# Sequence changes in a minibinder against an Olsenella barstar-domain protein

The binder covered a largely helical surface on a barstar (barnase inhibitor) domain-containing protein from unclassified Olsenella. This surface comprised a helical stretch bearing several acidic side chains, the loop preceding it, and an arginine from a later helix.

Target sequence: MKKVELRESALGGPEELHALLARELGFPTYYGGNLSALADCLEELAAPTRITLEQDGSRRGDGSWFDRARAVIERSGIQNPTLEVVIHA

Starting sequence of the 71-residue binder: MRISREEARRLYREMRRRLPPGFAAALRSLMEALRESGASPDEIVERVAFQHDLSPADEEALREALRAVLA

Predicted starting complex, target first:
């Protein structure tokens, strides 16, 4: 099983989130680094994968990029049974 | 614009063929909006691009593909 941890406090922006996931999960080199591309790649994961999100409130605020990415990741876990999403808030 | 479910399915397939990988989720949002909203195609593309954090280049690609299949 592949395991990836996303810590809200450790990520400086959406670019770092996309780069980390692309590296750890082996997204293709043409990965576009947007929320549509993220959803597409997560829905296509074939190997057992767990993504753990750690939200500590360091980026509290409306419309935050972390919250938007979390929503996509959560939805992808519902769509792809190979992907387990764990939220620690 | 309000399109039928069958028209949405056809447009989805045609646009998927014109766009690079990574647009499937954006296209699903686009079809849903085209079925449910009276807004213009340009306004709907803008909303979908914001929703999915698309770059200006990707938003333009989405807009051009939509215009091509609606012609």
């Amino acid at each position: 099983m592949k395991k990836v941890e996303l810590r809200e406090s450790a990520l400086g922006g959406p670019e770092e989130l996309h780069a980390l996931l692309a590296r750890e999960l082996g997204f293709p080199t043409y990965y576009g680094g947007n929320l549509s591309a993220l959803a597409d790649c997560l829905e296509e994961l074939a190997a057992p994968t767990r993504i753990t999100l750690e939200q500590d409130g360091s980026r509290r605020g409306d419309g935050s990029w972390f919250d938007r990415a979390r929503a996509v990741i959560e939805r992808s876990g519902i769509q792809n049974p190979t992907l387990e999403v764990v939220i620690h808030a | 614009m309000r399109i039928s479910r069958e028209e949405a399915r056809r447009l989805y397939r045609e646009m998927r063929r014109r766009l690079p990988p990574g647009f499937a989720a954006a296209l699903r949002s686009l079809m849903e909006a085209l079925r449910e909203s009276g807004a213009s195609p340009d306004e709907i593309v803008e909303r979908v691009a914001f929703q999915h954090d698309l770059s200006p280049a990707d938003e333009e690609a989405l807009r051009e593909a939509l215009r091509a299949v609606l012609a």

All structures and outcomes described here were computed, and none was measured.

In the starting model, the binder met the target through two segments. In the first, binder P21 lay against target Y30, while the backbone of binder residues 22 to 26, leading into helix 2, formed hydrogen bonds with target S36, A37 and D40. Binder R28 paired with target E43. In the second, binder residues 50 to 54, at the end of helix 3 and in the following loop, met target N34, L35, S36 and R68. Binder D58, in helix 4, also formed a hydrogen bond with target N34.

Each variant was made from the current lead, initially the starting design, and compared with it. All changes were in the binder.

(1) The binder bearing F50L was predicted to engage the target far less tightly than the current lead. Binder F50, in helix 3, had formed a backbone hydrogen bond with target R68, whereas L50 kept no consistent contact with the target. Leucine offers the same backbone groups, so the effect was probably indirect: the larger aromatic side chain may have held this part of the helix in position. F50 was retained.

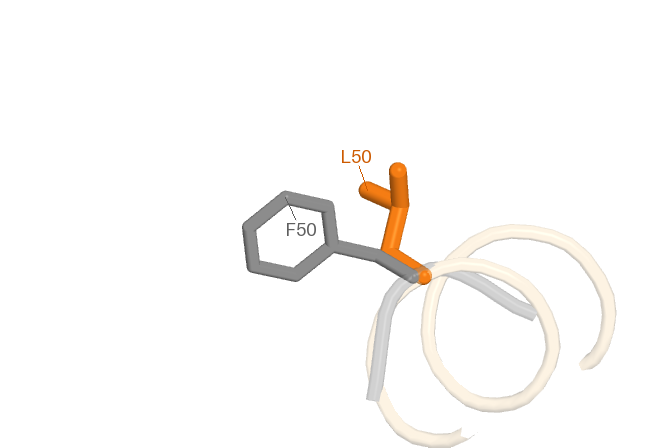
Close-up of F50L, with the old side chain in gray and the new one in orange; target residues, blue in close-ups, are too distant to be drawn here. Dashes in these pictures mark polar contacts in a single prediction; the description keeps to bonds found in a majority of the models.

(2) Predicted affinity with L54R was severely compromised. Binder L54, in the loop after helix 3, had rested against target N34, and with arginine the binder could not be placed reliably on the target. A long, charged side chain may have been a poor substitute for compact nonpolar packing against this uncharged residue. The change was discarded.

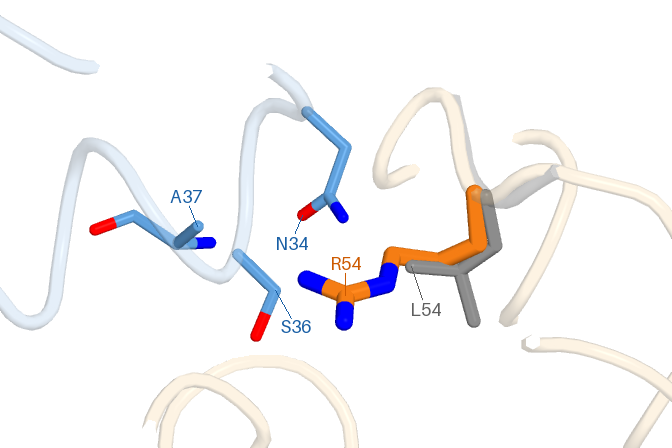
L54R superimposed on the earlier design's pose, with target N34, S36 and A37.

(3) The binder with R28A+D53P was a far weaker predicted hit than the current lead. Binder R28 had formed a salt bridge from helix 2 to target E43, and binder D53 had touched target L35 from the loop. No dependable arrangement of the complex emerged for the variant. Alanine removed the positive charge, and proline may have distorted the loop, but their effects could not be separated. Neither change was kept.

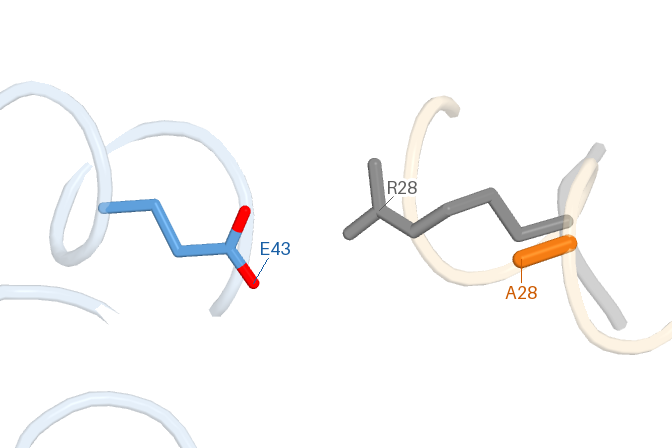
R28A superimposed on the earlier design's pose, with target E43.

(4) H52L seemed to hurt modelled binding greatly. Binder H52, at the end of helix 3, had shared a main-chain hydrogen bond with target L35 and packed against target S36. With leucine, the binding geometry became uncertain. The flat, polar imidazole may have suited the serine's surroundings and allowed the backbones to approach in a way that a branched hydrocarbon did not. H52 was retained.

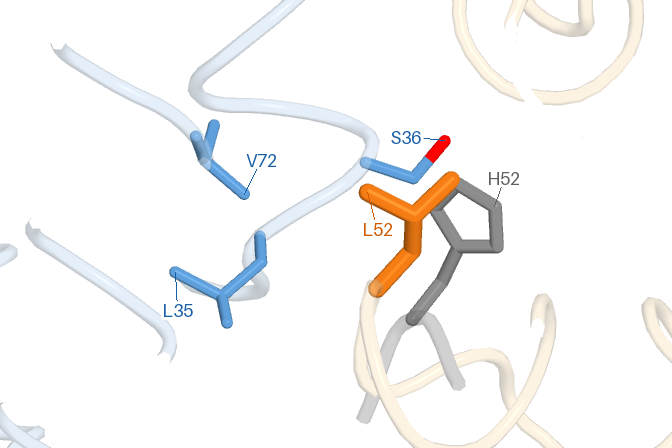
H52L with target L35, S36 and V72.

(5) The binder bearing L54F+S55N was predicted to engage the target more tightly than the current lead. In the loop, binder L54 had contacted target N34, and F54 preserved that contact while also reaching target S36. Neither serine nor asparagine at binder position 55 touched the target consistently. The broad aromatic face therefore offered a plausible explanation, although an effect of N55 on loop shape could not be excluded. Both changes were carried forward in the new lead.

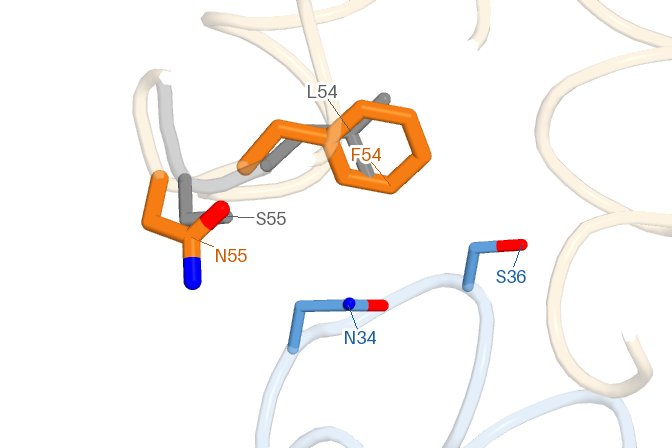
L54F+S55N with target N34 and S36.

(6) Computed affinity fell sharply with F23N+R28N. In helix 2, the backbone of binder F23 had bonded to target D40, and binder R28 had paired with target E43. The variant had no well-defined position on the target. Asparagine lacks both the nonpolar bulk of phenylalanine and the reach and charge of arginine, so either change could have contributed. Both were discarded.

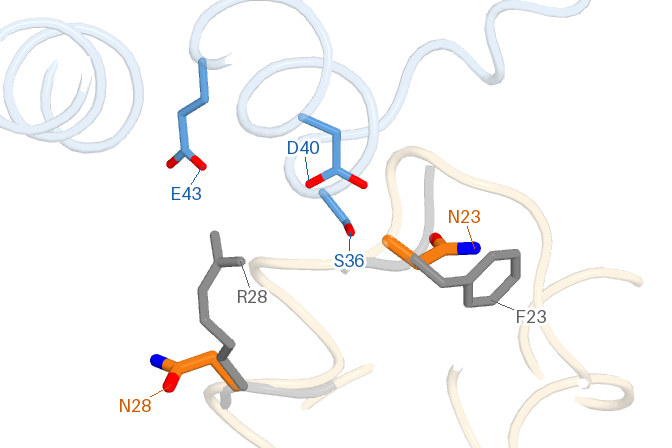
F23N+R28N overlaid on the earlier design's pose, with target S36, D40 and E43.

(7) With F54M, the binder was modelled as a much weaker hit than the current lead. Binder F54 had lain across target N34 and S36, whereas the methionine variant could not be positioned with confidence. Nonpolar character alone appeared insufficient at this loop position. Because leucine had supported a defined complex while methionine and arginine had not, the site may have preferred a branched or cyclic side chain to a long, flexible one. F54 was retained.

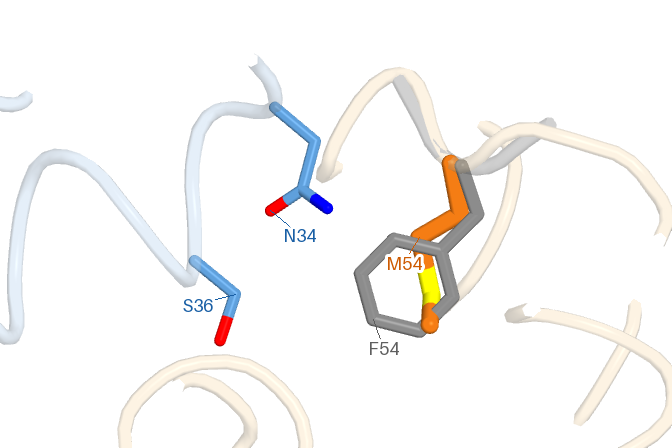
F54M overlaid on the earlier design's pose, with target N34 and S36.

(8) A24F+A26L appeared very harmful to predicted binding. Near the start of helix 2, binder A24 and A26 had made backbone hydrogen bonds to target D40 and S36, respectively. The variant yielded no trustworthy model of the interface. Added nonpolar bulk may have obstructed this close approach or been poorly suited to the polar surface, but neither change was tested alone. The lead was unchanged.

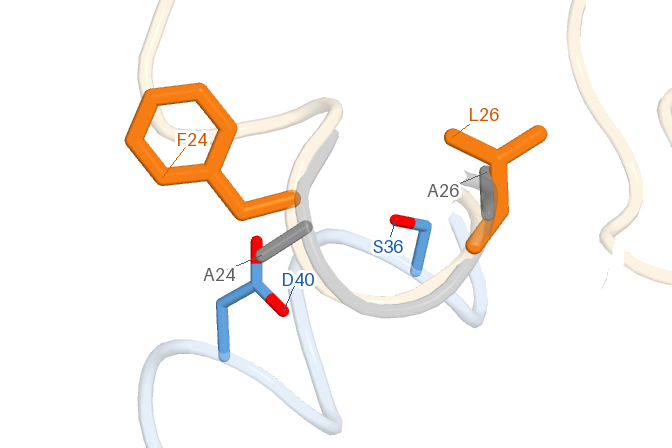
A24F+A26L superimposed on the earlier design's pose, with target S36 and D40.

(9) The binder bearing Q51E was expected to engage the target about as tightly as the current lead. Binder Q51, in helix 3, had formed a backbone hydrogen bond with target R68, and E51 did the same. The new negative charge gained no salt bridge with that arginine, consistent with a contact that depended on the main chain and tolerated a side chain of similar size. The change was not adopted.

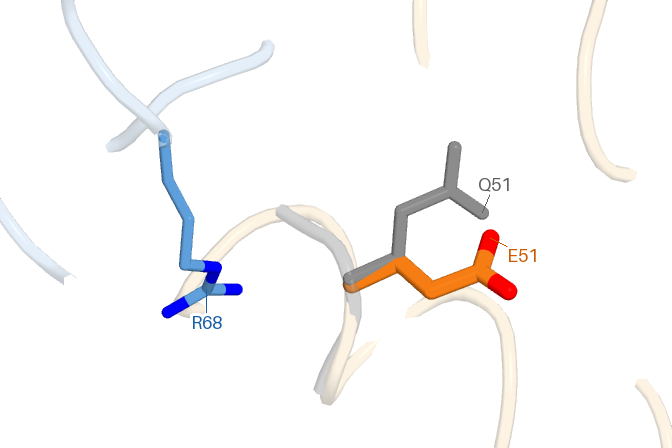
Q51E with target R68.

(10) Predicted affinity for R28M+F50P was heavily compromised. Binder R28 had paired with target E43, and the backbone of binder F50 had bonded to target R68. The placement of the variant was unresolved. Methionine is long but cannot form a salt bridge, and proline lacks the amide hydrogen that normally supports a helix. Loss of charge in helix 2, distortion of helix 3, or both could have been responsible. Neither change was kept.

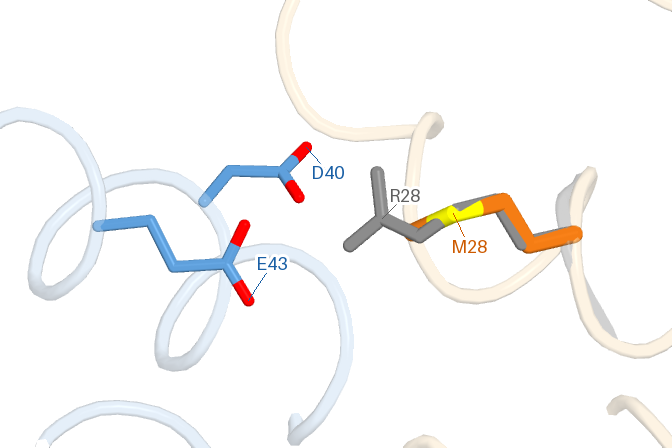
R28M overlaid on the earlier design's pose, with target D40 and E43.

(11) The binder with D53N was a far weaker computed hit than the current lead. In that lead, binder loop residue D53 both packed against target L35 and formed a salt bridge with target R68. N53 preserved the packing but made only a hydrogen bond to the arginine. Since aspartate and asparagine are nearly the same size, the result pointed to the negative charge as the important property. D53 was retained.

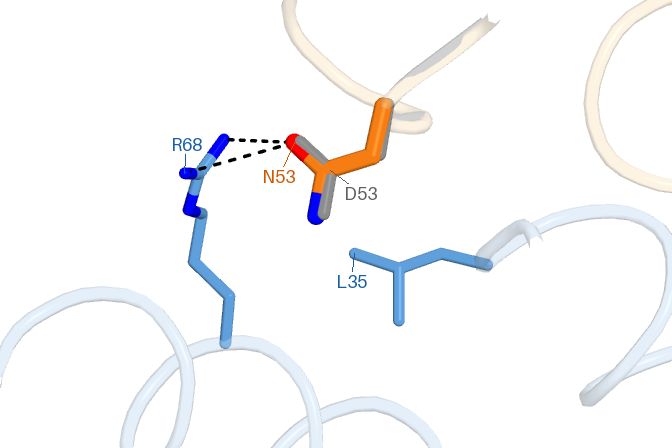
D53N with target L35 and R68.

(12) G22W seemed to damage predicted binding severely. Binder G22, in the loop just before helix 2, had approached closely enough for its backbone to bond with target S36 and the main chain of target A37. No reliable binding mode was found with tryptophan. The large indole probably could not fit at this junction, and the loop may also have needed the conformational freedom of glycine. The change was discarded.

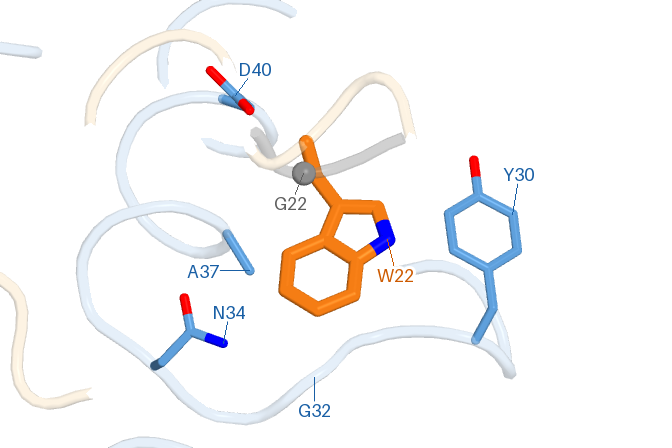
G22W with target Y30, G32, N34, A37 and D40.

(13) The binder bearing F23K+H52L was predicted to hold the target much less tightly than the current lead. Binder F23 had bonded through its backbone to target D40, while binder H52 had contacted target L35 and S36. The variant's contacts could not be assigned with confidence. H52L alone had been very unfavorable in variant 4, so the effect of lysine remained unknown, except that its charge near the acidic surface did not rescue the pair. Both changes were dropped.

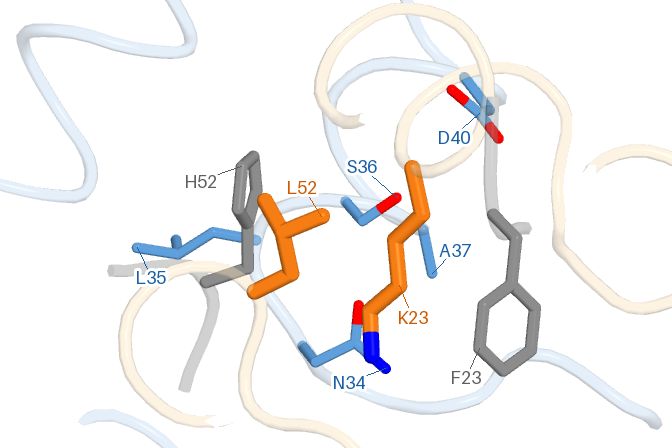
F23K+H52L superimposed on the earlier design's pose, with target N34, L35, S36, A37 and D40.

(14) Modelled affinity with F23E was greatly reduced. The backbone of binder F23 had met target D40 at the start of helix 2, and glutamate left the complex without a well-defined geometry. Repulsion from D40 was one possible cause. However, the variants containing asparagine or lysine here had also fared poorly, albeit alongside other changes, so the phenyl ring may have been needed to support the local structure. F23 was retained.

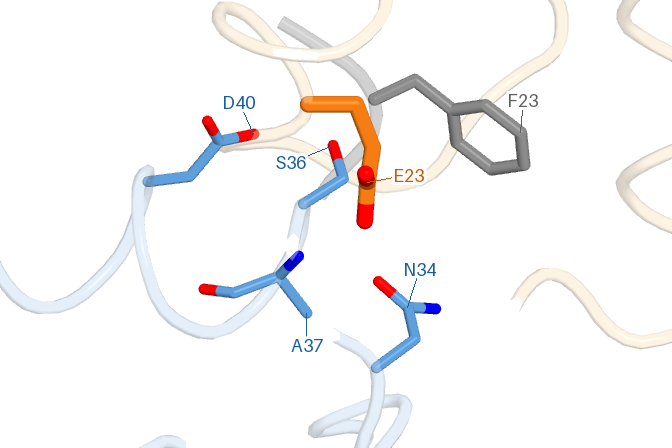
F23E overlaid on the earlier design's pose, with target N34, S36, A37 and D40.

(15) A24R gave a stronger predicted hit than the current lead. Binder A24, in helix 2, had contributed only a backbone hydrogen bond to target D40. R24 kept that bond, packed against D40, and added salt bridges with target E43 and E44. Its long side chain apparently brought a positive charge to the acidic patch without disturbing the backbone. This also suggested that size at position 24 was not enough to explain variant 8. A24R was carried forward in the new lead.

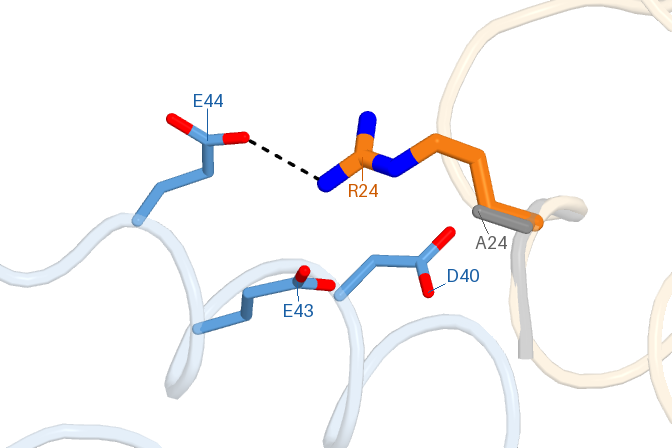
A24R with target D40, E43 and E44.

(16) S29D+H52F appeared to hurt computed binding greatly. Binder S29, in helix 2, had made no persistent target contact, whereas binder H52 had met target L35 and S36. The variant could not be located reliably on the target. Together with the leucine result, this suggested that nonpolar replacements for H52 were unsuitable even when aromatic. Aspartate at position 29 could also have contributed, by destabilizing the helix or adding negative charge near an acidic surface. Neither change was kept.

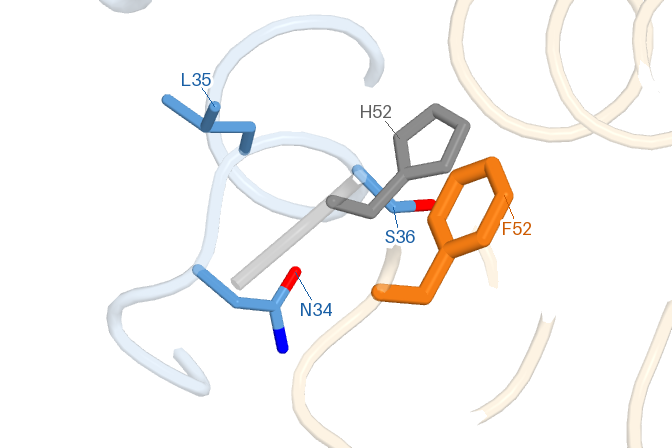
H52F superimposed on the earlier design's pose, with target N34, L35 and S36.

The best design overall was variant 15, which carried A24R+L54F+S55N relative to the start. It was predicted to bind far better than the starting design, and its interface was modelled with confidence.

Final binder sequence: MRISREEARRLYREMRRRLPPGFRAALRSLMEALRESGASPDEIVERVAFQHDFNPADEEALREALRAVLA

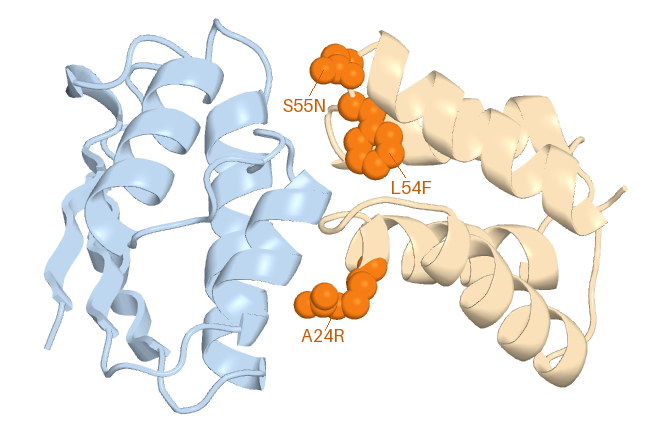
The whole final complex, with the target in pale blue, the binder in pale orange, and the side chains that differ from the start as orange spheres.

Taken together, the predictions favored a binder that brought the backbone of residues 22 to 26 close to target S36, A37 and D40, with glycine at position 22 and phenylalanine at 23. Around this contact they favored complementary charges: binder R24 toward target E43 and E44, and binder D53 toward target R68. Binder R28 also paired with target E43, although it was never changed alone. Near target N34, L35 and S36, the preferred binder side chains were histidine at 52 and phenylalanine at 54, the latter introduced together with N55. Phenylalanine at binder position 50 appeared to support the backbone contact with target R68, while position 51 accepted glutamine or glutamate. The predictions argued against bulk at 22, an acidic residue at 23, leucine at 50, nonpolar replacements at 52, loss of charge at 53, and long, flexible side chains at 54, as well as the combinations that removed R28, introduced proline, or put nonpolar bulk at both 24 and 26.